# A minibinder against a phage gp6-like head-tail connector protein

The surface this binder covers on the phage gp6-like head-tail connector protein is largely helical, with adjoining loops, and it mixes hydrophobic, polar and charged side chains. The binder is a three-helix miniprotein of 64 residues.

Target sequence: MILSLSEIKAQLRIEEDFTEEDALLTLLGGAAEARTSNYLNRRLYATEVPDTDEDGLVVSDDIRQAMLMLCSHFYENRSSTSDVEMTEMPQSFKWLVDAYRFIPL

Starting binder sequence: SEFDEFKKNVKRYKKYFKKYEKEFEERGVKLSYFDSLLKMTKSGELSIEKAQFILIAILNLLNQ

Predicted structure:
Amino acid sequence: MILSLSEIKAQLRIEEDFTEEDALLTLLGGAAEARTSNYLNRRLYATEVPDTDEDGLVVSDDIRQAMLMLCSHFYENRSSTSDVEMTEMPQSFKWLVDAYRFIPL
Amino acid sequence: SEFDEFKKNVKRYKKYFKKYEKEFEERGVKLSYFDSLLKMTKSGELSIEKAQFILIAILNLLNQ
């Protein structure tokens, strides 16, 4: 997982020593990364893209911020009965990452 | 029940995880994530609809 648990807690203003939600936050972080990768149609990397992956993308600060915003979106809606809120991408997220998106042929 | 159907789906995807375990772990996905989904859905911390979304999102990491 590229996002750290500490980054996720900082985004959500959760104290580092409050560990009761660590499993949930880890799952939501993983979902945010997977959703971002799917949306961009690119595999995400923390530091460098292997030469064998022409479509890979290093998670720069702007993409990292977008993924954290998406994780916050998931956290705020985690127990809602509506599926639309989890499956719909926030406009602020799209604004940050649309320039990186690979459109399938 | 809706939880029982979700539990069956998670068990099926754990079987696929074991088959492709190295590829999933290279993408940062661990077997324990599936057990966490079941636990949190059973406790109500996570709705079944959100748990299904998370499950599908994680599995899509391999389809890239």

Nothing here is measured experimentally; both the structures and the effects on binding are computational predictions. Each candidate is built on the best design so far, called the reference, and compared with it. The starting design is the first reference, and its placement on the target is uncertain.

## 1. Ala57Val

Ala57Val, in the binder's third helix, ranks worse than the reference. Neither version has a reliable placement on the target, so contacts cannot explain the result. Valine is generally less comfortable in a helix than alanine, which may contribute.

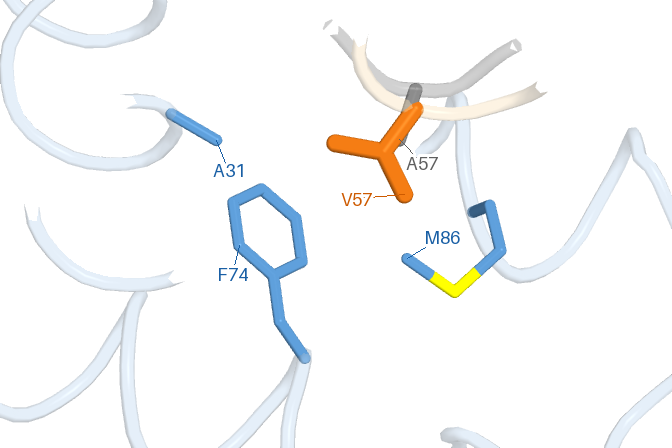
Ala57Val near target Ala31, Phe74 and Met86, with the old binder laid onto the new pose, the old side chain gray, the new one orange and target residues blue. Throughout, dashed lines are the polar contacts of just the one model drawn; the text follows the consensus of the predictions, so the two can differ.

## 2. Tyr33Leu

In the second helix, Tyr33Leu is predicted to destabilize the complex. An aromatic ring and its hydroxyl give way to a smaller aliphatic group, but with the docking unresolved, no particular contact can be blamed. Tyrosine stays.

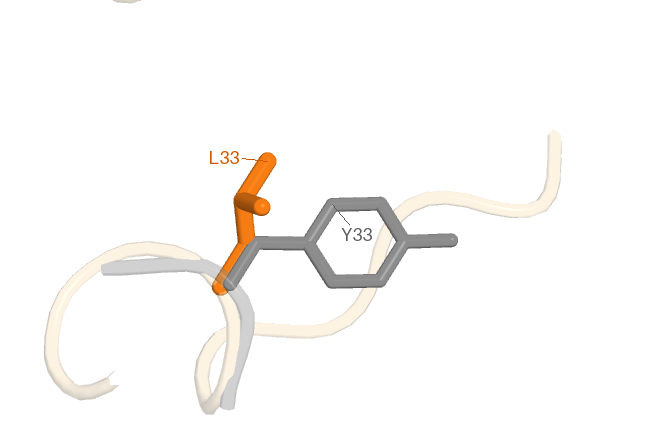
Tyr33Leu with the old binder superposed on the new pose and no target residue near enough to draw.

## 3. Ala57Glu

The Ala57Glu candidate ranks worse and is set aside. It puts a negative charge on the third helix, and because the binding mode is uncertain before and after, we cannot tell whether that charge finds a partner.

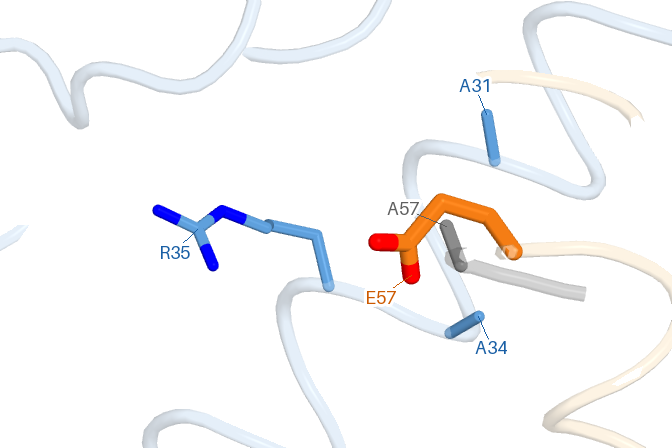
Ala57Glu beside target Ala31, Ala34 and Arg35.

## 4. Leu46Pro

Leu46Pro, in the loop leading into the third helix, is predicted to destabilize the complex. There is no trustworthy interface to inspect. Proline restricts the backbone and removes an amide hydrogen, either of which might disturb this loop.

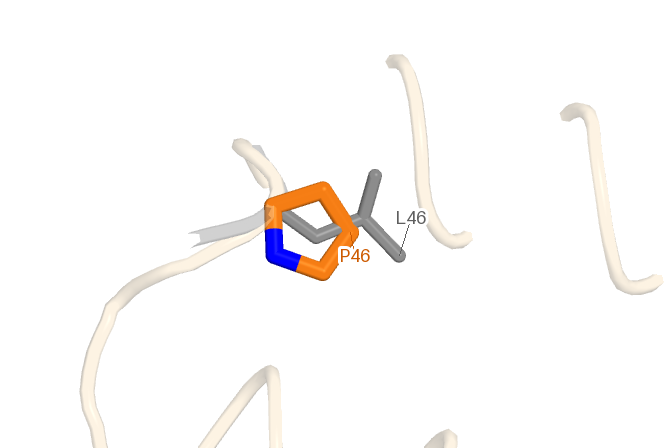
Leu46Pro with the old binder overlaid on the new pose and no target residue within drawing range.

## 5. Gly28Phe

With Gly28Phe, in the loop after the first helix, the binder ranks worse. Its position on the target remains undefined. Glycine allows turn geometries that other residues adopt poorly, so the cost may lie in the binder's own fold.

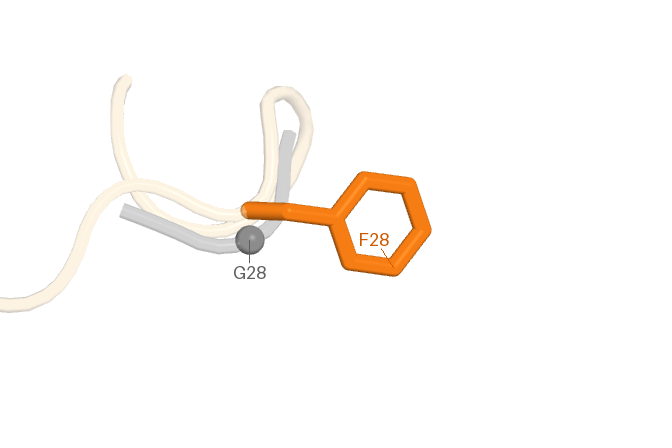
Gly28Phe with the old binder fitted onto the new pose and no target residue close enough to show.

## 6. Ile54Lys

Ile54Lys ranks worse, leaving the starting design as the reference. A hydrophobic side chain on the third helix becomes charged, which would be costly if it were buried, though neither model is placed well enough to establish that.

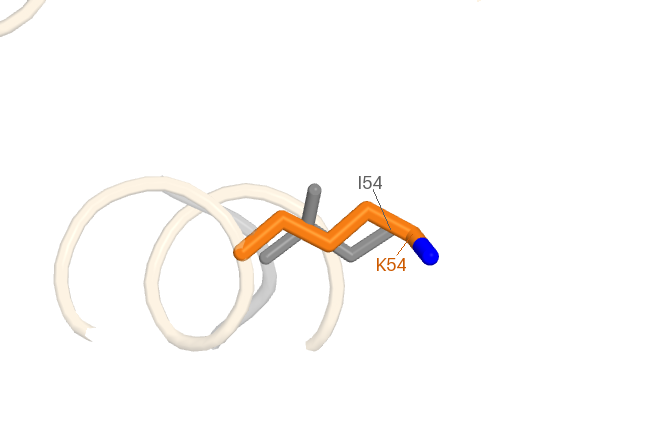
Ile54Lys with the old binder aligned to the new pose and no target residue near enough to appear.

## 7. Ile58Phe

Ile58Phe, also in the third helix, is predicted to stabilize the complex greatly. The isoleucine version has no dependable binding mode, whereas binder Phe58 settles against target Leu27, Gly30, Ala31 and Ala34. Glycine and alanines leave a shallow, nonpolar patch on a helix, and a broad ring plausibly covers it well enough to anchor the binder. This candidate becomes the reference.

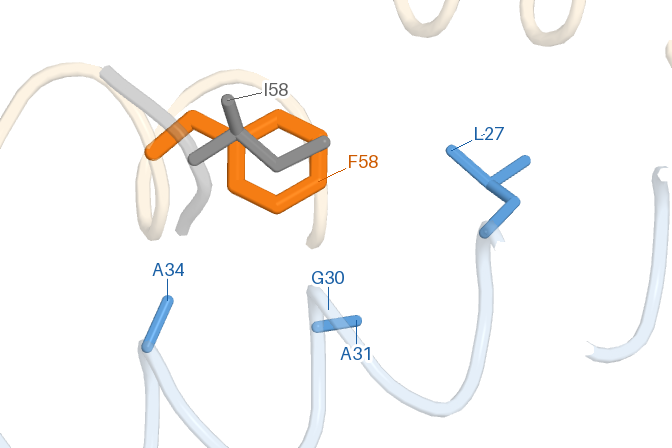
Ile58Phe with target Leu27, Gly30, Ala31 and Ala34.

## 8. Lys50Leu

Near the start of the third helix, Lys50Leu ranks better. The lysine hydrogen-bonds to the target backbone at Asn77, Ser80 and Ser82, forms a salt bridge with Glu85, and lies against Asn77, Arg78 and Met86. Leucine gives up the polar links, keeps Arg78 and Met86, and adds target Phe74, while binder Ser47 gains a hydrogen bond to the Arg78 backbone. Nonpolar packing apparently makes up for the lost bonds in this setting. Leu50 is carried forward.

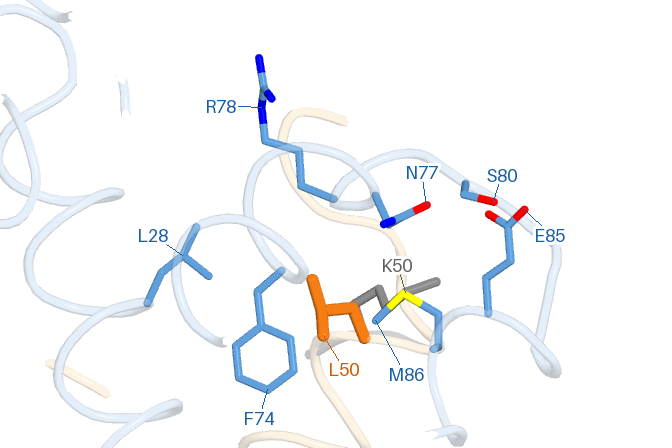
Lys50Leu among target Phe74, Asn77, Arg78, Ser80, Glu85 and Met86.

## 9. Ala57Glu

Made on the current reference, Ala57Glu is predicted to stabilize the complex. Alanine offers only a backbone hydrogen bond to target Asn38. Glutamate retains it, makes a further hydrogen bond to Asn38, and lies along target Arg35, forming a salt bridge. Binder Glu49 also picks up target Met86, and binder Gln64 reaches target Asn41.

The same mutation ranks worse in candidate 3, so the charge probably pays off only once the helix is seated opposite Arg35. Glu57 joins Phe58 and Leu50 in the reference.

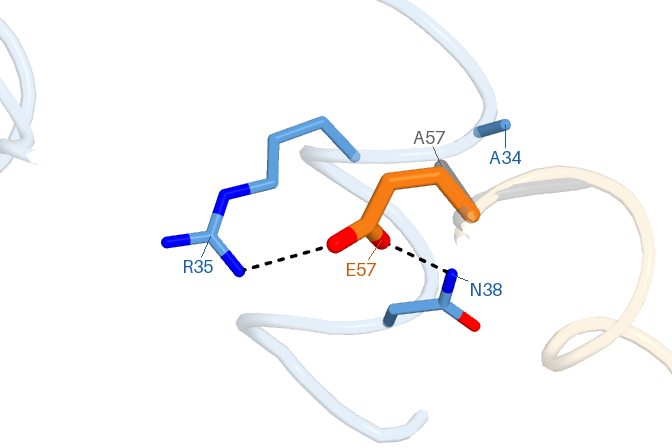
Ala57Glu with target Ala34, Arg35 and Asn38.

## 10. Tyr33Leu

Tyr33Leu, tried in this new background, ranks worse. Both side chains touch target Thr26 and Leu27, but the tyrosine ring may cover them more fully. Farther away, binder Gln64 loses target Asn41. The reference keeps Tyr33.

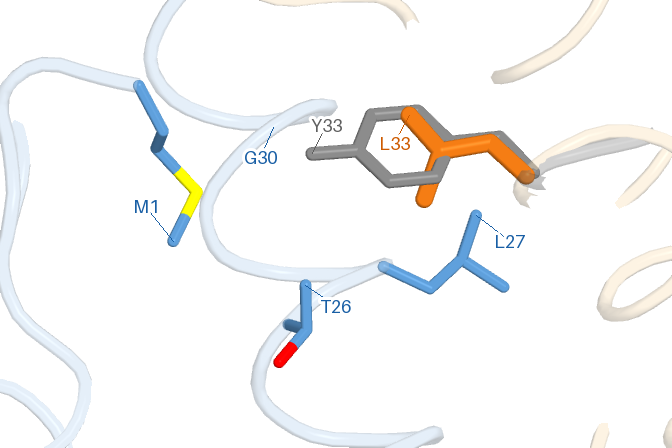
Tyr33Leu near target Met1, Thr26, Leu27 and Gly30.

## 11. Glu26Trp

In the first helix, Glu26Trp is predicted to destabilize the complex. Glutamate holds target Arg43 through a salt bridge and a backbone hydrogen bond; tryptophan merely rests against it. Binder Arg27 also loses Arg43, and binder Tyr33 shifts from target Thr26 to Gly30. The bulky ring seems a poor substitute for the polar attachment, and it is not kept.

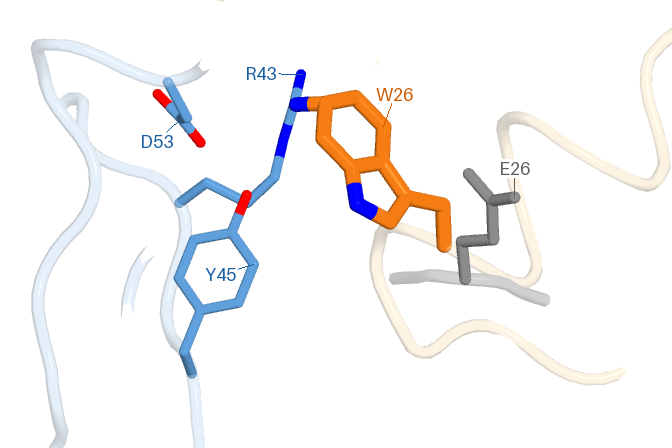
Glu26Trp beside target Arg43, Tyr45 and Asp53.

## 12. Glu49Asp

Glu49Asp, in the third helix, leaves the ranking about the same. The shorter side chain loses contact with target Thr81 and Met86 and sits near the like charge of target Asp83. That looks unfavorable, so the contacts do not explain the tie. Glu49 stays.

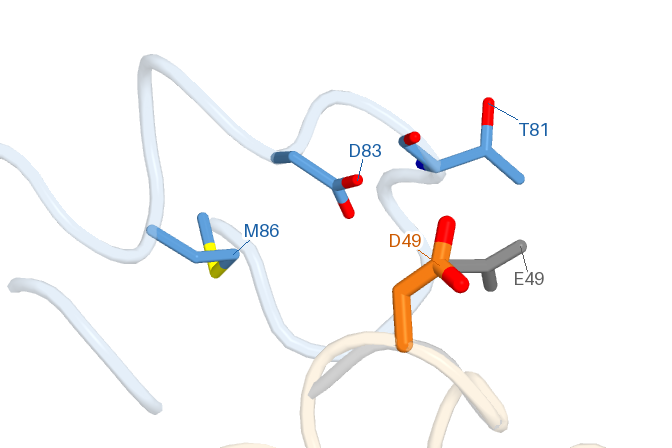
Glu49Asp with target Thr81, Asp83 and Met86.

## 13. Leu50Lys

The reversal Leu50Lys ranks about level with the reference. Lysine loses target Phe74, keeps Arg78 and Met86, and recovers the Glu85 salt bridge and the hydrogen bond to the Asn77 backbone. Binder Ser36 gains contact with target Leu27, and binder Glu45 a backbone hydrogen bond to Arg78. Binder Ser47 now touches target Ser80 without hydrogen-bonding to it, and binder Glu49 leaves Met86.

Leucine's advantage in candidate 8 therefore seems to depend on context: with Glu57 present, the polar and hydrophobic arrangements are comparable. Leu50 remains.

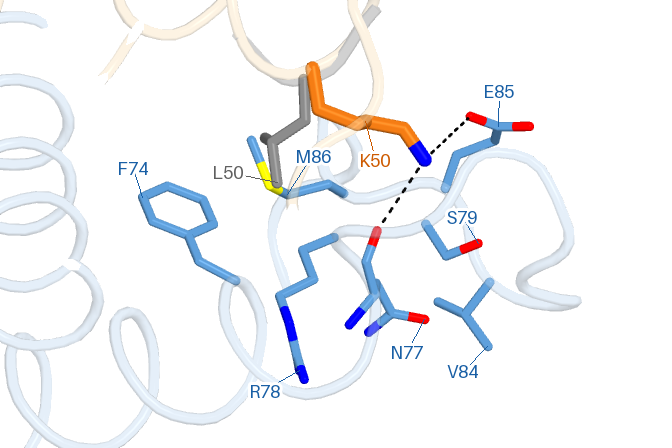
Leu50Lys among target Phe74, Asn77, Arg78, Glu85 and Met86.

## 14. Leu37Tyr

Leu37Tyr, in the second helix, is predicted to destabilize the complex severely. Either residue contacts target Leu27, but binder Met40, Leu46 and Gln64 lose target Ala23, Arg78 and Asn41, respectively. A new backbone hydrogen bond from binder Gly44 to target Ser79 does not rescue the candidate. Such scattered losses suggest that tyrosine is too large here and displaces the binder.

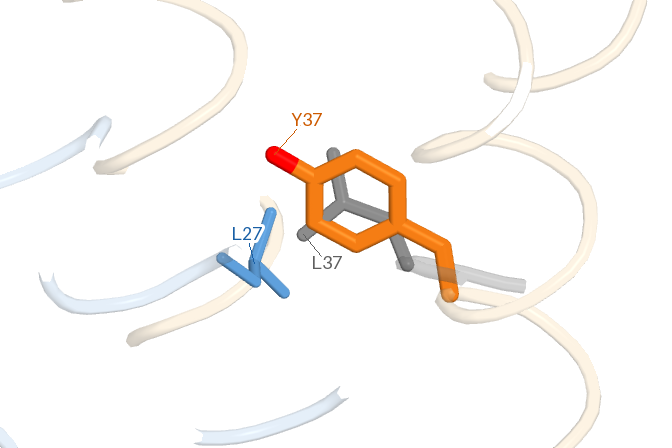
Leu37Tyr next to target Leu27.

## 15. Glu49Pro

Glu49Pro makes no appreciable difference to the ranking and is not adopted. Proline touches target Thr81 and Met86 just as glutamate does. It is probably tolerated because the first turn of a helix does not need its amide hydrogen.

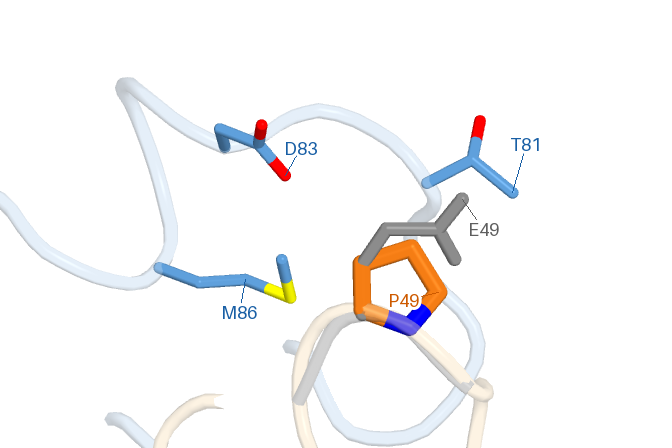
Glu49Pro beside target Thr81, Asp83 and Met86.

## 16. Leu61Ile

Toward the end of the third helix, Leu61Ile is predicted to be roughly neutral. Both isomers meet target Ala34. Binder Tyr33 moves from target Thr26 to Gly30, binder Ser36 gains target Leu27, and binder Gln64 loses target Asn41. These changes may offset one another, and Leu61 is retained.

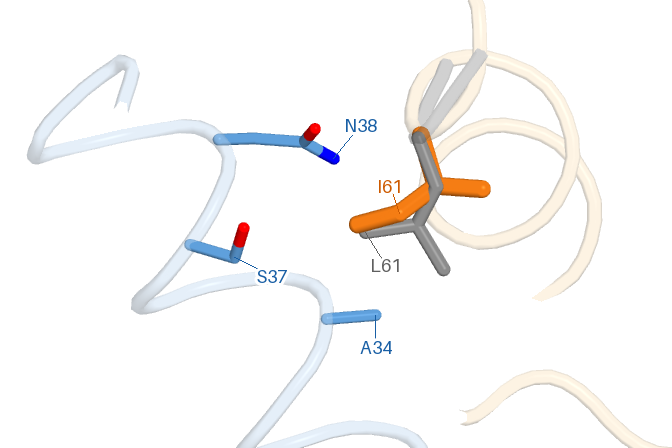
Leu61Ile with target Ala34, Ser37 and Asn38.

## 17. Leu50Met

The Leu50Met candidate roughly ties with the reference, which stands. Methionine reaches the same target residues as leucine, Phe74, Arg78 and Met86, suggesting that this site accepts more than one side-chain shape.

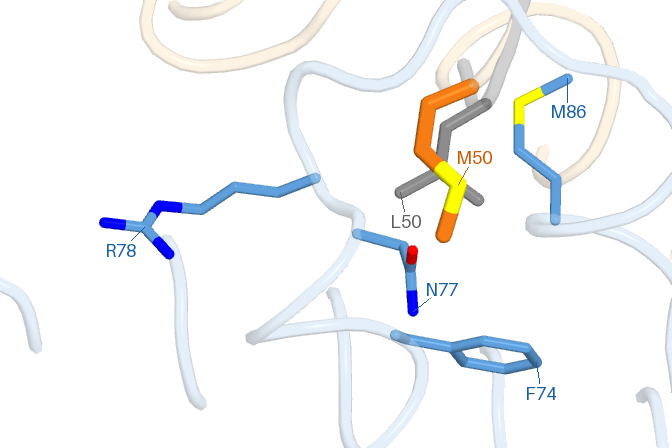
Leu50Met near target Phe74, Asn77, Arg78 and Met86.

## 18. Glu26Asp

With Glu26Asp, predicted stability is essentially unchanged. Aspartate keeps the backbone hydrogen bond to target Arg43 but loses the salt bridge, and binder Gln64 slips off target Asn41. Neither lost contact appears essential, so tryptophan's penalty more likely reflects its bulk or the missing hydrogen bond. Glu26 stays.

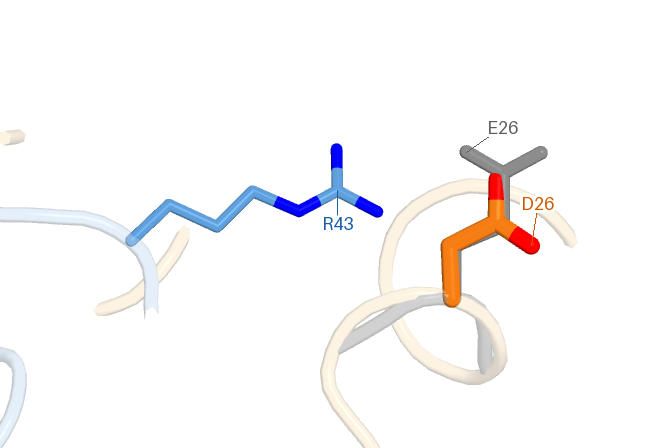
Glu26Asp beside target Arg43.

## 19. Leu37Ile

Leu37Ile ranks about the same, and the reference is unchanged. Isoleucine preserves the contact with target Leu27, although binder Leu46 loses target Arg78. Set beside the tyrosine result, this suggests that size matters more than branching here.

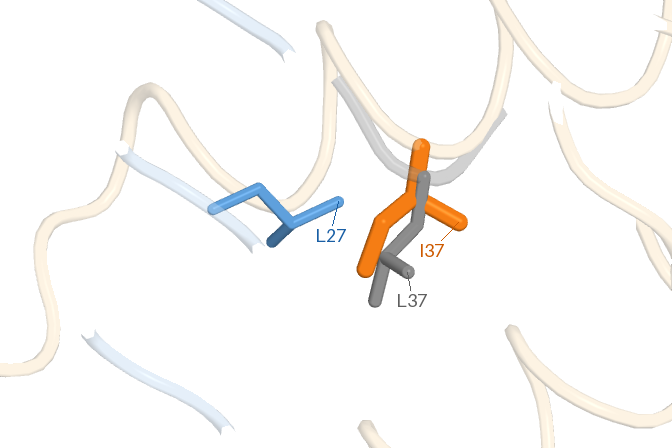
Leu37Ile next to target Leu27.

## The best design

The best design overall is candidate 9, carrying Lys50Leu + Ala57Glu + Ile58Phe. It ranks far better than the start and has a confidently predicted interface.

Final binder sequence: SEFDEFKKNVKRYKKYFKKYEKEFEERGVKLSYFDSLLKMTKSGELSIELAQFILIEFLNLLNQ

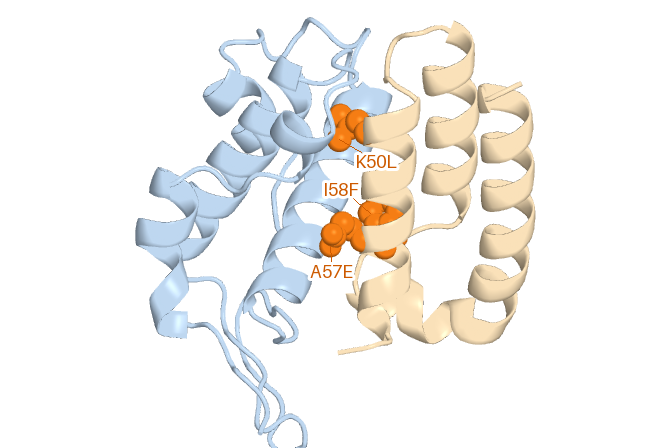
The whole final complex, with the target pale blue, the binder pale orange and the side chains that differ from the start as orange spheres.

## What this target wants from a binder

The predictions favor a hydrophobic third helix with polar contacts alongside. The clearest preference is for phenylalanine at binder position 58, over target Leu27, Gly30, Ala31 and Ala34. With the helix seated, glutamate at 57 is favored opposite target Arg35 and Asn38. Position 50 suits a side chain that reaches target Arg78 and Met86: leucine, or comparably methionine or lysine in the final background. Binder Phe53, never varied, meets target Arg35, Phe74 and Thr87, while binder Ile54 covers Ala31 and leucine or isoleucine at 61 covers Ala34.

On the second helix, the predictions favor tyrosine at 33 and leucine or isoleucine at 37, both against target Leu27. At the edges, either acidic residue serves at binder position 26 beside target Arg43, and position 49 is tolerant. Binder Ser47 hydrogen-bonds to the target backbone at Arg78 and Ser80, and binder Gln64 to target Ser37 and Asn38.

The changes to avoid are tyrosine at binder position 37 above all, then tryptophan at 26 and leucine at 33. Phenylalanine at 28, proline at 46, lysine at 54 and valine at 57 are also disfavored, though that evidence comes only from a binder whose placement is uncertain.